# A nanobody against a PqqD family chaperone

The target was a PqqD family peptide modification chaperone from a Myxococcales bacterium: MSDSPVPIPVPGSRVVSRVIDGRALLLDAGQDRIERLNDVGSFIWGLIRERRHGADALAAAVVAEFEVAEAEARADVQAFLDELEARGMVRYA

The starting binder was a 112-residue nanobody: EVQLVESGGGLVQAGGSLRLSCVASGIIVGRNTLAWYRQPPGNERDWVATIRRLSSIDADSVKGRFTVSRDNAKNTLYLQMNSLEPEDTATYYCWDQNNKIWGQGTLVTVSS

This is the structural model for those sequences.
């Protein structure tokens, strides 16, 4: 058992999403605005929907899928999560 | 010292295009989280797009007419604006999320 829980980002409670042509579109039901993610963001979002991946796990997946440096993936994932959280697209369970 | 300097704004007819630039110093554009915001006259700043090294997010309120990009060799962030409408009239700002620094803004006026 882990000594401390790792924060797990999950979709916001009112967020719906659809993937069209490899890009995720996110809609917060409380807003009439859609946000479009690029291919990397869409990949991360797919894992967020599984509701079991902390930021380190998301970064590792990005490294494996896109063949980028771990430090770059880690920084990108964290900033991406922070931005989505600030707009209610992500919350922490 | 981190500085962001926007340029490329001006008066343009509806249906036209403009490309805004944000030249940065004191940061590496290819590494930081950068964004474009706009402030229509008499209104609050409104998010337009965010770019990071890998991921990006666009607000669909601009209906796919605007594209954020960067040129790492010139340390410059761009906003390509097409099919401009009068409601796009605003002061456009570059934002560096990592340092919490705004540029001074560049005014875009779209006439009908």

The site combined a target strand, running from Arg33 to Leu37, with the loop residue Asn38 and a helical face. That face mixed acidic side chains (Glu72, Asp76, Glu83) with nonpolar ones (Ala79, Phe80, Leu84). The nanobody met it mainly through CDR2, flanked by framework residues Trp47 and Asp60. Numbering is sequential along each chain, not by an antibody scheme.

All structures and outcomes here came from computer prediction, with no laboratory assay behind them. Each step was compared with the parent sequence, the best design up to that point.

## CDR2 between the strand and the helices

Step 1 was Leu54→Arg + Ser56→Thr. The binder's Leu54 lay against target Val40, Val68 and Asp76, while Ser56 made backbone hydrogen bonds with target Asn38. The pair was predicted to weaken binding greatly, and the starting sequence remained the parent. No reliable pose emerged, so neither mutation could be singled out.

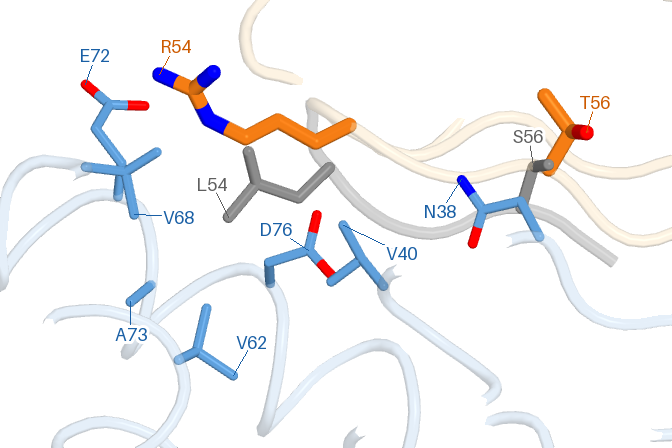
Leu54→Arg + Ser56→Thr near target Asn38, Val40, Val68 and Asp76, with old side chains gray, new ones orange and target residues blue. In every panel, a dashed line is a polar contact in that particular model; some don't hold up in repeat predictions, and the text doesn't count them.

Step 2 combined Arg53→Asn + Ser55→Lys. Arg53 formed a salt bridge with target Glu72, and Ser55 hydrogen-bonded to Asp76 and touched Phe80. Predicted binding fell sharply, with the nanobody's placement left uncertain. Asparagine could not replace the charge pair, and lysine may have been too long for the serine's space.

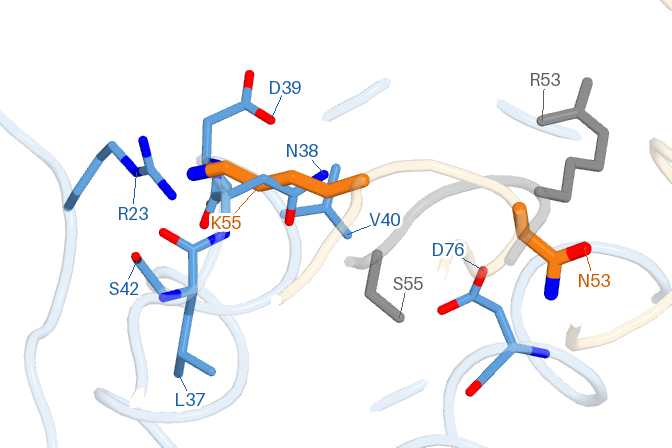
Arg53→Asn + Ser55→Lys, with target Asn38, Val40 and Asp76.

In step 3, Ser55→Gln + Ser56→Val altered the serines facing target Asp76 and Asn38, respectively. This was predicted to weaken binding severely, and no dependable complex was found. Both replacements added bulk where the binder's backbone ran close to the target, which may have caused crowding.

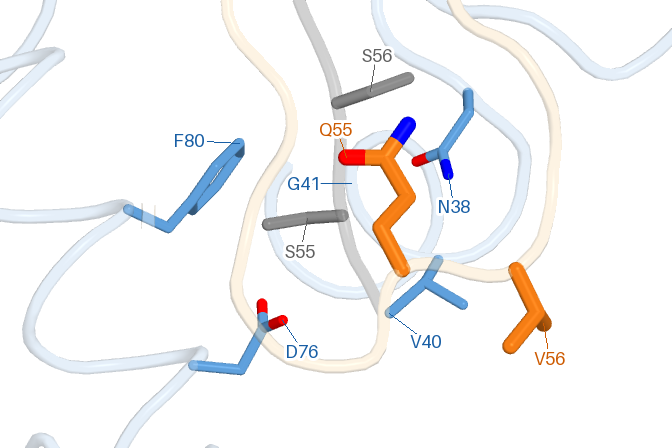
Ser55→Gln + Ser56→Val beside target Asn38, Asp76 and Phe80.

Step 4 introduced Ile57→Tyr + Asp58→Gln. Ile57 sat among target Glu35, Leu37, Phe80, Glu83 and Leu84. Asp58 paired its backbone with target Arg36 and its charge with Arg23. Binding was predicted to weaken, and the pose became uncertain. Either a large ring in the aliphatic position or the loss of the negative charge could have been responsible.

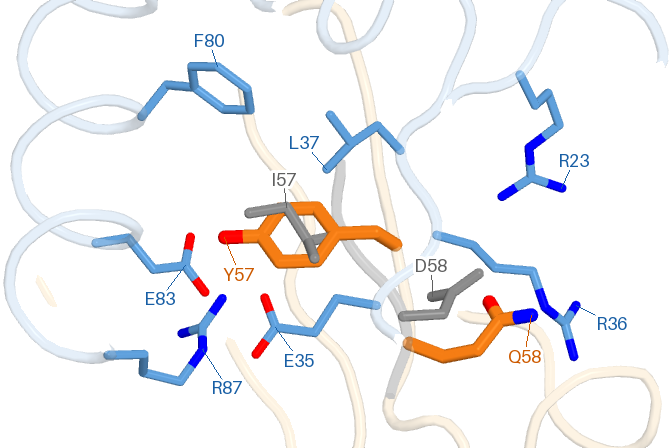
Ile57→Tyr + Asp58→Gln among target Arg23, Arg36, Leu37 and Phe80.

Leu54→Lys + Ser55→Phe made up step 5. Both original residues hydrogen-bonded to target Asp76, the leucine through its backbone, and both touched nearby nonpolar groups. A large loss of binding was predicted, without a trustworthy pose. Phenylalanine plausibly needed more room than serine had occupied, though its effect could not be separated from the lysine's.

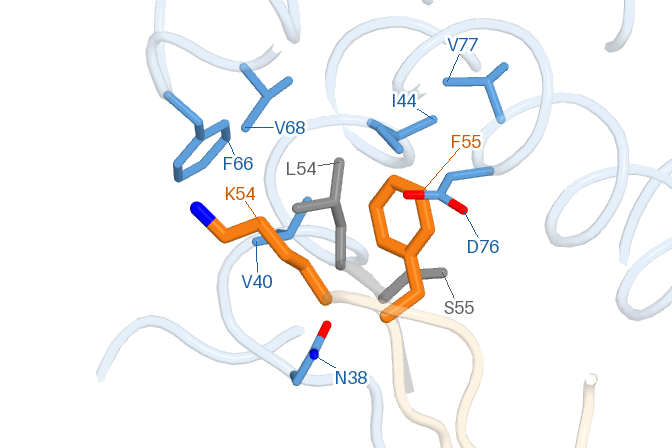
Leu54→Lys + Ser55→Phe near target Val40, Ile44, Val68 and Asp76.

Step 6, Ser55→Ala + Ser56→Asp, again changed the serines contacting target Asp76 and Asn38. The prediction was for much weaker binding, with no settled arrangement of the chains. Bulk at position 55 could not explain this result. The missing hydroxyl or the new negative charge at 56 might have.

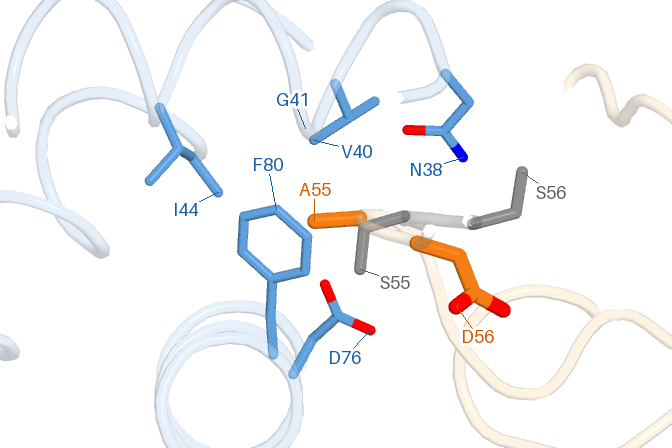
Ser55→Ala + Ser56→Asp, with target Asn38, Asp76 and Phe80.

## The acidic helix

Step 7 paired Thr50→Ile + Arg53→Asn. The binder's Thr50 hydrogen-bonded to target Glu83, and Arg53 reached Glu72. Together the mutations were predicted to weaken binding, leaving the pose unresolved. Each removed a polar partner for a target carboxylate, a likely cost on so acidic a helix.

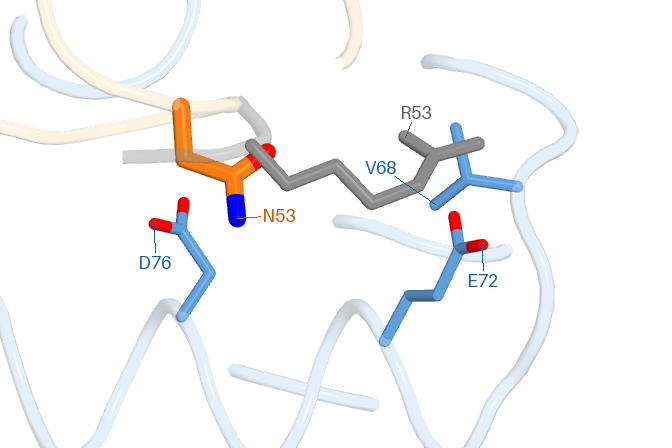
Arg53→Asn, one mutation of the pair, near target Val68, Glu72 and Asp76.

Step 8 was Thr50→Arg + Arg52→Tyr. Both old residues engaged target Glu83, Thr50 by a hydrogen bond and Arg52 by a salt bridge. Arg52 also lay across Asp76, Ala79 and Phe80. Predicted binding declined, and the nanobody could not be placed with confidence. Two large side chains may have been hard to fit against the helix.

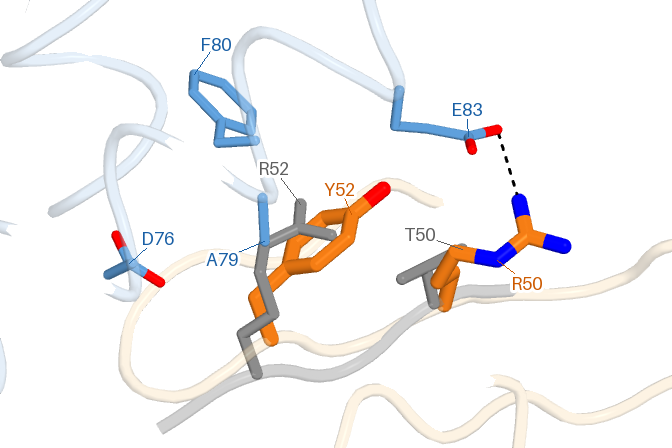
Thr50→Arg + Arg52→Tyr facing target Asp76, Ala79, Phe80 and Glu83.

Step 9 made the single mutation Arg52→Asn, replacing the long side chain that crossed target Ala79 and Phe80 and paired with Glu83. It was predicted to strengthen binding greatly, and the variant became the parent sequence. Asn52 touched only Ala79, but its neighbours gained contacts: Arg53 with target Ala75, Ser55 with Val40, and Asp58 with Arg36. The binder's Asp60 lost its salt bridge to Arg36. A shorter residue probably let the loop settle better against the helix, outweighing the lost charge pairs.

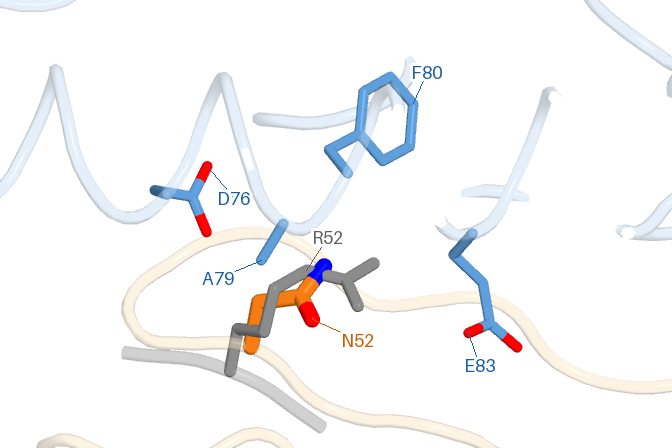
Arg52→Asn opposite target Asp76, Ala79, Phe80 and Glu83.

## Around Asn38 and Phe80

Step 10 tested Leu54→Lys alone. In the new parent, Leu54 contacted target Val40, Val68, Glu72 and Asp76. The mutation was predicted to weaken binding markedly and gave no credible pose. Lysine may have sacrificed the leucine's packing without forming a useful pair with the nearby acids.

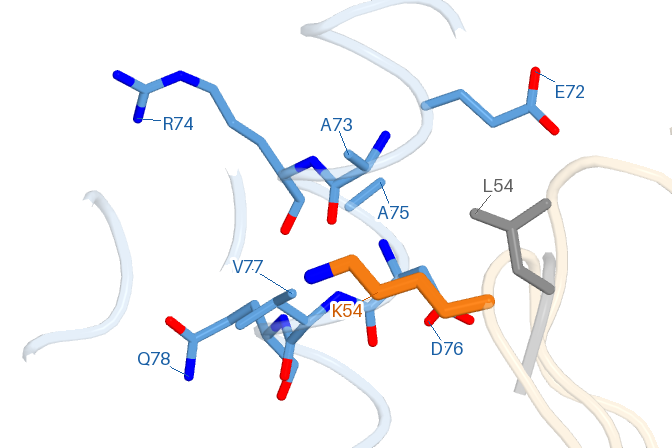
Leu54→Lys near target Glu72, Ala73 and Asp76.

Step 11 isolated Ser56→Asp. Ser56 now bonded to target Asn38 through its side chain as well as its backbone. Binding was computed to be far weaker, and the docking was uncertain. A carboxylate cannot donate a hydrogen bond as a hydroxyl does, and it is costly to shield from water. That liability may also have contributed in step 6.

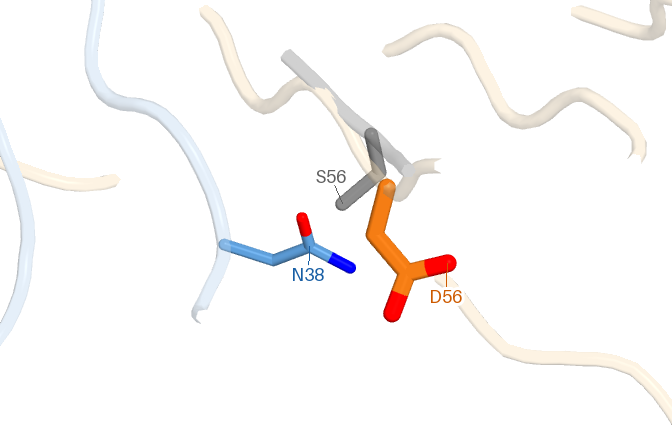
Ser56→Asp beside target Asn38.

Step 12 brought Asn52→Val + Ile57→Leu. Asn52 touched target Ala79, while Ile57 occupied the patch around Leu37, Phe80 and Leu84. The pair was predicted to strengthen binding and was carried forward. Val52 reached target Asp76, Ala79 and Phe80, whereas Leu57 had a narrower footprint, on Leu37 and Phe80. Thr50 gained a hydrogen bond to target Arg87 and Arg53 packed against Asp76, while Ser55 left Val40. A compact nonpolar residue plausibly suited the Ala79 and Phe80 surface, but the gain belonged to the pair.

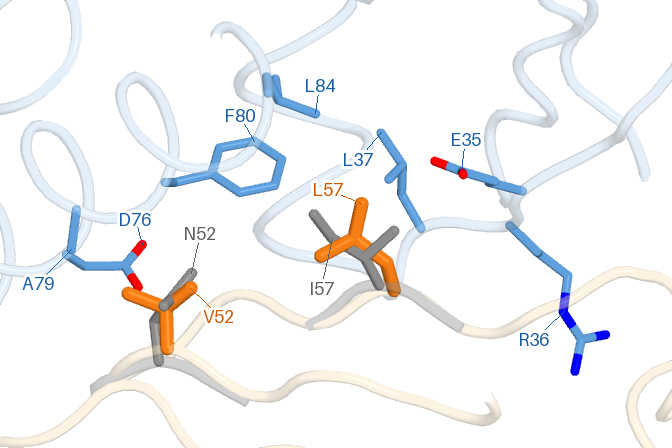
Asn52→Val + Ile57→Leu among target Leu37, Ala79, Phe80 and Leu84.

In step 13, Ser55→Pro + Leu57→Phe replaced a hydrogen-bond partner of target Asp76 and the leucine resting on Leu37 and Phe80. A steep drop in binding was predicted, with no well-defined complex. Proline removes the backbone NH and restricts the loop, while phenylalanine, like the earlier tyrosine, may have overfilled position 57.

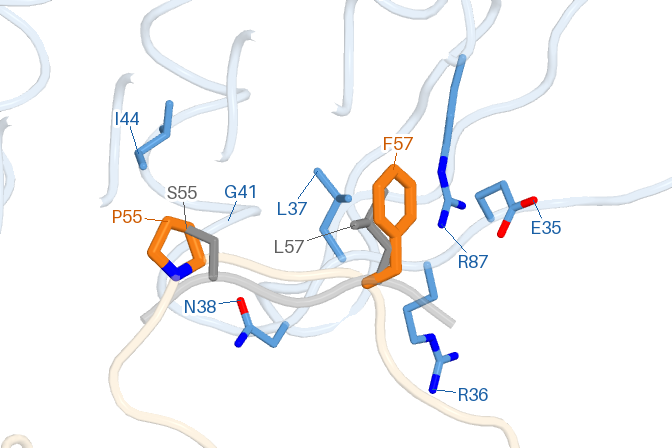
Ser55→Pro + Leu57→Phe near target Leu37, Asn38, Ile44 and Arg87.

Step 14 combined Ser56→Asp + Leu57→Lys, at the residues contacting target Asn38 and the Leu37 and Phe80 patch. The variant was predicted to bind far more weakly and lacked a reliable pose. Asp56 had already been damaging alone, so this said little about Lys57, although a charge seemed ill suited to that nonpolar patch.

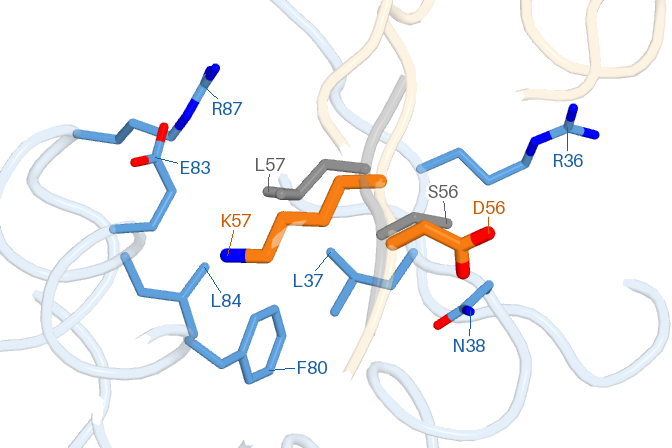
Ser56→Asp + Leu57→Lys, with target Leu37, Asn38, Phe80 and Leu84.

Step 15 applied Leu54→Arg + Ser56→Thr to the parent carrying Val52 and Leu57. Leu54 packed against target Val40, Val68, Glu72 and Asp76, and Ser56 bonded to Asn38. Binding was predicted to strengthen, making this the new parent sequence. Arg54 kept contact with both valines and formed a salt bridge to Asp76, while Thr56 preserved the backbone bonds to Asn38. Arg53 also gained a salt bridge to Asp76, whose hydrogen bonds with Ser55 and the Arg53 backbone disappeared.

These same mutations had greatly weakened predicted binding in step 1. The intervening changes at 52 and 57 presumably made the difference, perhaps because removing Arg52 relieved crowding and repulsion among three consecutive arginines.

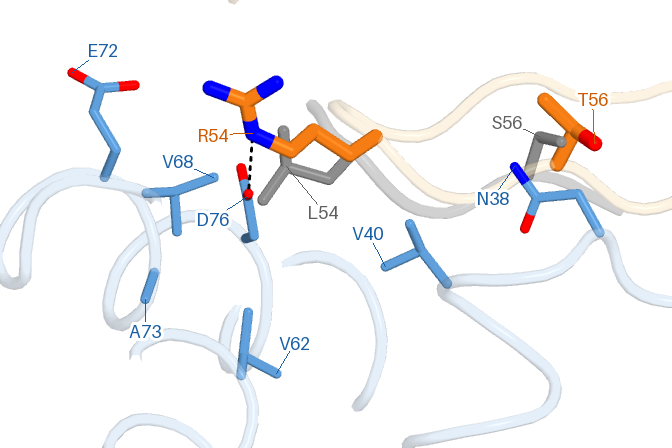
Leu54→Arg + Ser56→Thr near target Asn38, Val40, Val68 and Asp76.

## Charged residues along the interface

Step 16 was Arg53→Ser + Asp58→Asn. Arg53 bridged target Glu72 and Asp76 and lay over Ala75 and Ala79. Asp58 packed against target Arg36 and paired with its backbone. The mutations were predicted to weaken binding substantially. Ser53 contacted only Asp76, through packing and a hydrogen bond, and Asn58 retained just the backbone bond. Losing charge complementarity at both positions was the likely cause, though their shares were unknown.

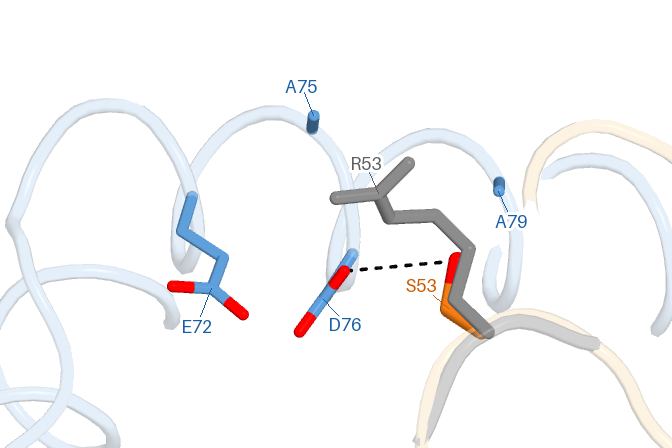
Arg53→Ser, one mutation of the pair, facing target Glu72, Ala75, Asp76 and Ala79.

Step 17, Asp58→Lys, reversed the charge of the residue lying against target Arg36. Predicted binding became much weaker. The pose shifted, Lys58 made no stable contact, and Val52 lost touch with target Phe80. Repulsion from Arg36 and nearby Arg23 probably disturbed the backbone pairing and, with it, the seating of the loop.

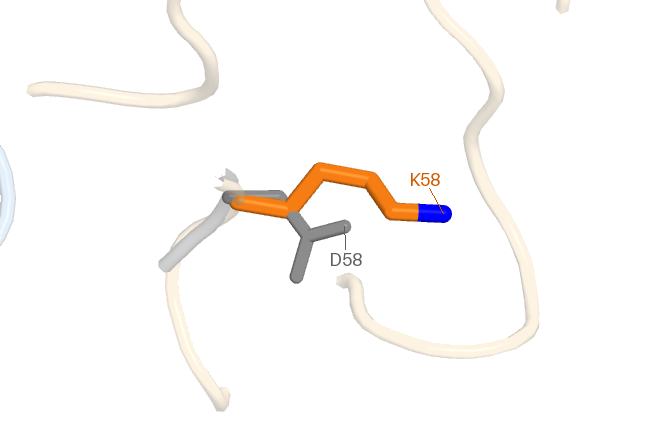
Asp58→Lys, with the two binders superimposed and no target residues drawn.

Step 18 joined Thr50→Tyr + Arg54→Lys. Thr50 only grazed target Glu83 and Arg87, while Arg54 contacted Val40 and Val68 and paired with Asp76. The result was a large predicted weakening, with no convincing pose. Tyrosine may have been too bulky, but lysine at 54 had also fared badly alone. Arginine's flat guanidinium group may combine packing and hydrogen bonding there in a way that lysine's amine cannot.

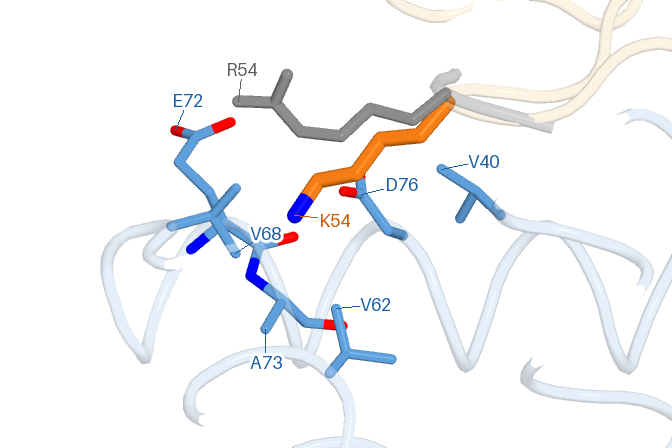
Arg54→Lys, one mutation of the pair, near target Val40, Val68, Glu72 and Asp76.

## What the site asks of a binder

The best design came from step 15 and carried Arg52→Val + Leu54→Arg + Ser56→Thr + Ile57→Leu relative to the start. Its interface was modelled with confidence, and it was predicted to bind far more strongly than the starting nanobody.

Its sequence was: EVQLVESGGGLVQAGGSLRLSCVASGIIVGRNTLAWYRQPPGNERDWVATIVRRSTLDADSVKGRFTVSRDNAKNTLYLQMNSLEPEDTATYYCWDQNNKIWGQGTLVTVSS

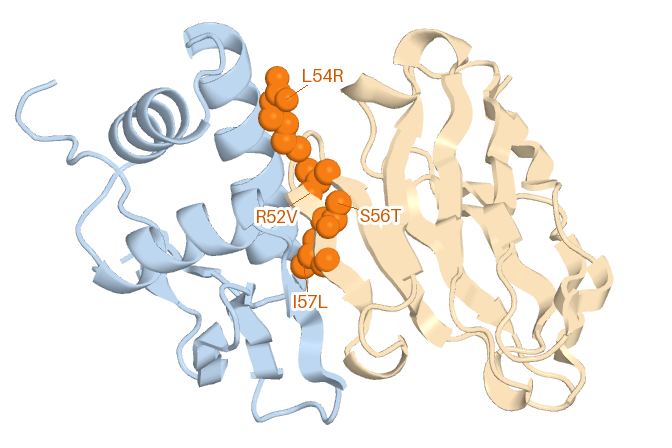
The whole final complex, with the target pale blue, the binder pale orange and side chains that differ from the start as orange spheres.

Along the helix, the predictions favored a compact residue at binder position 52, with valine covering target Ala79 and Phe80. They favored arginine at 53, pairing with Glu72 and Asp76. Position 54 suited leucine or, once 52 and 57 had changed, arginine, either one reaching target Val40 and Val68. Thr50 and Ser55 were best left in place, although every replacement at those positions came with a second mutation.

Along the strand and adjoining loop, binder residues 56, 58 and 60 made backbone hydrogen bonds to target Asn38, Arg36 and Ile34, with framework Trp47 packing alongside. The preferred side chains were serine or threonine at 56, leucine or isoleucine at 57 against target Leu37, and aspartate at 58.

The clearest things to avoid, each supported by a single mutation, were the original arginine at 52, lysine at 54, aspartate at 56 and lysine at 58. Paired mutations also argued, less firmly, against aromatic rings at 57 and against shortening Arg53. Overall, the predictions favored a closely fitting CDR2 that kept its backbone pairing and placed charge only where the surrounding residues could accommodate it.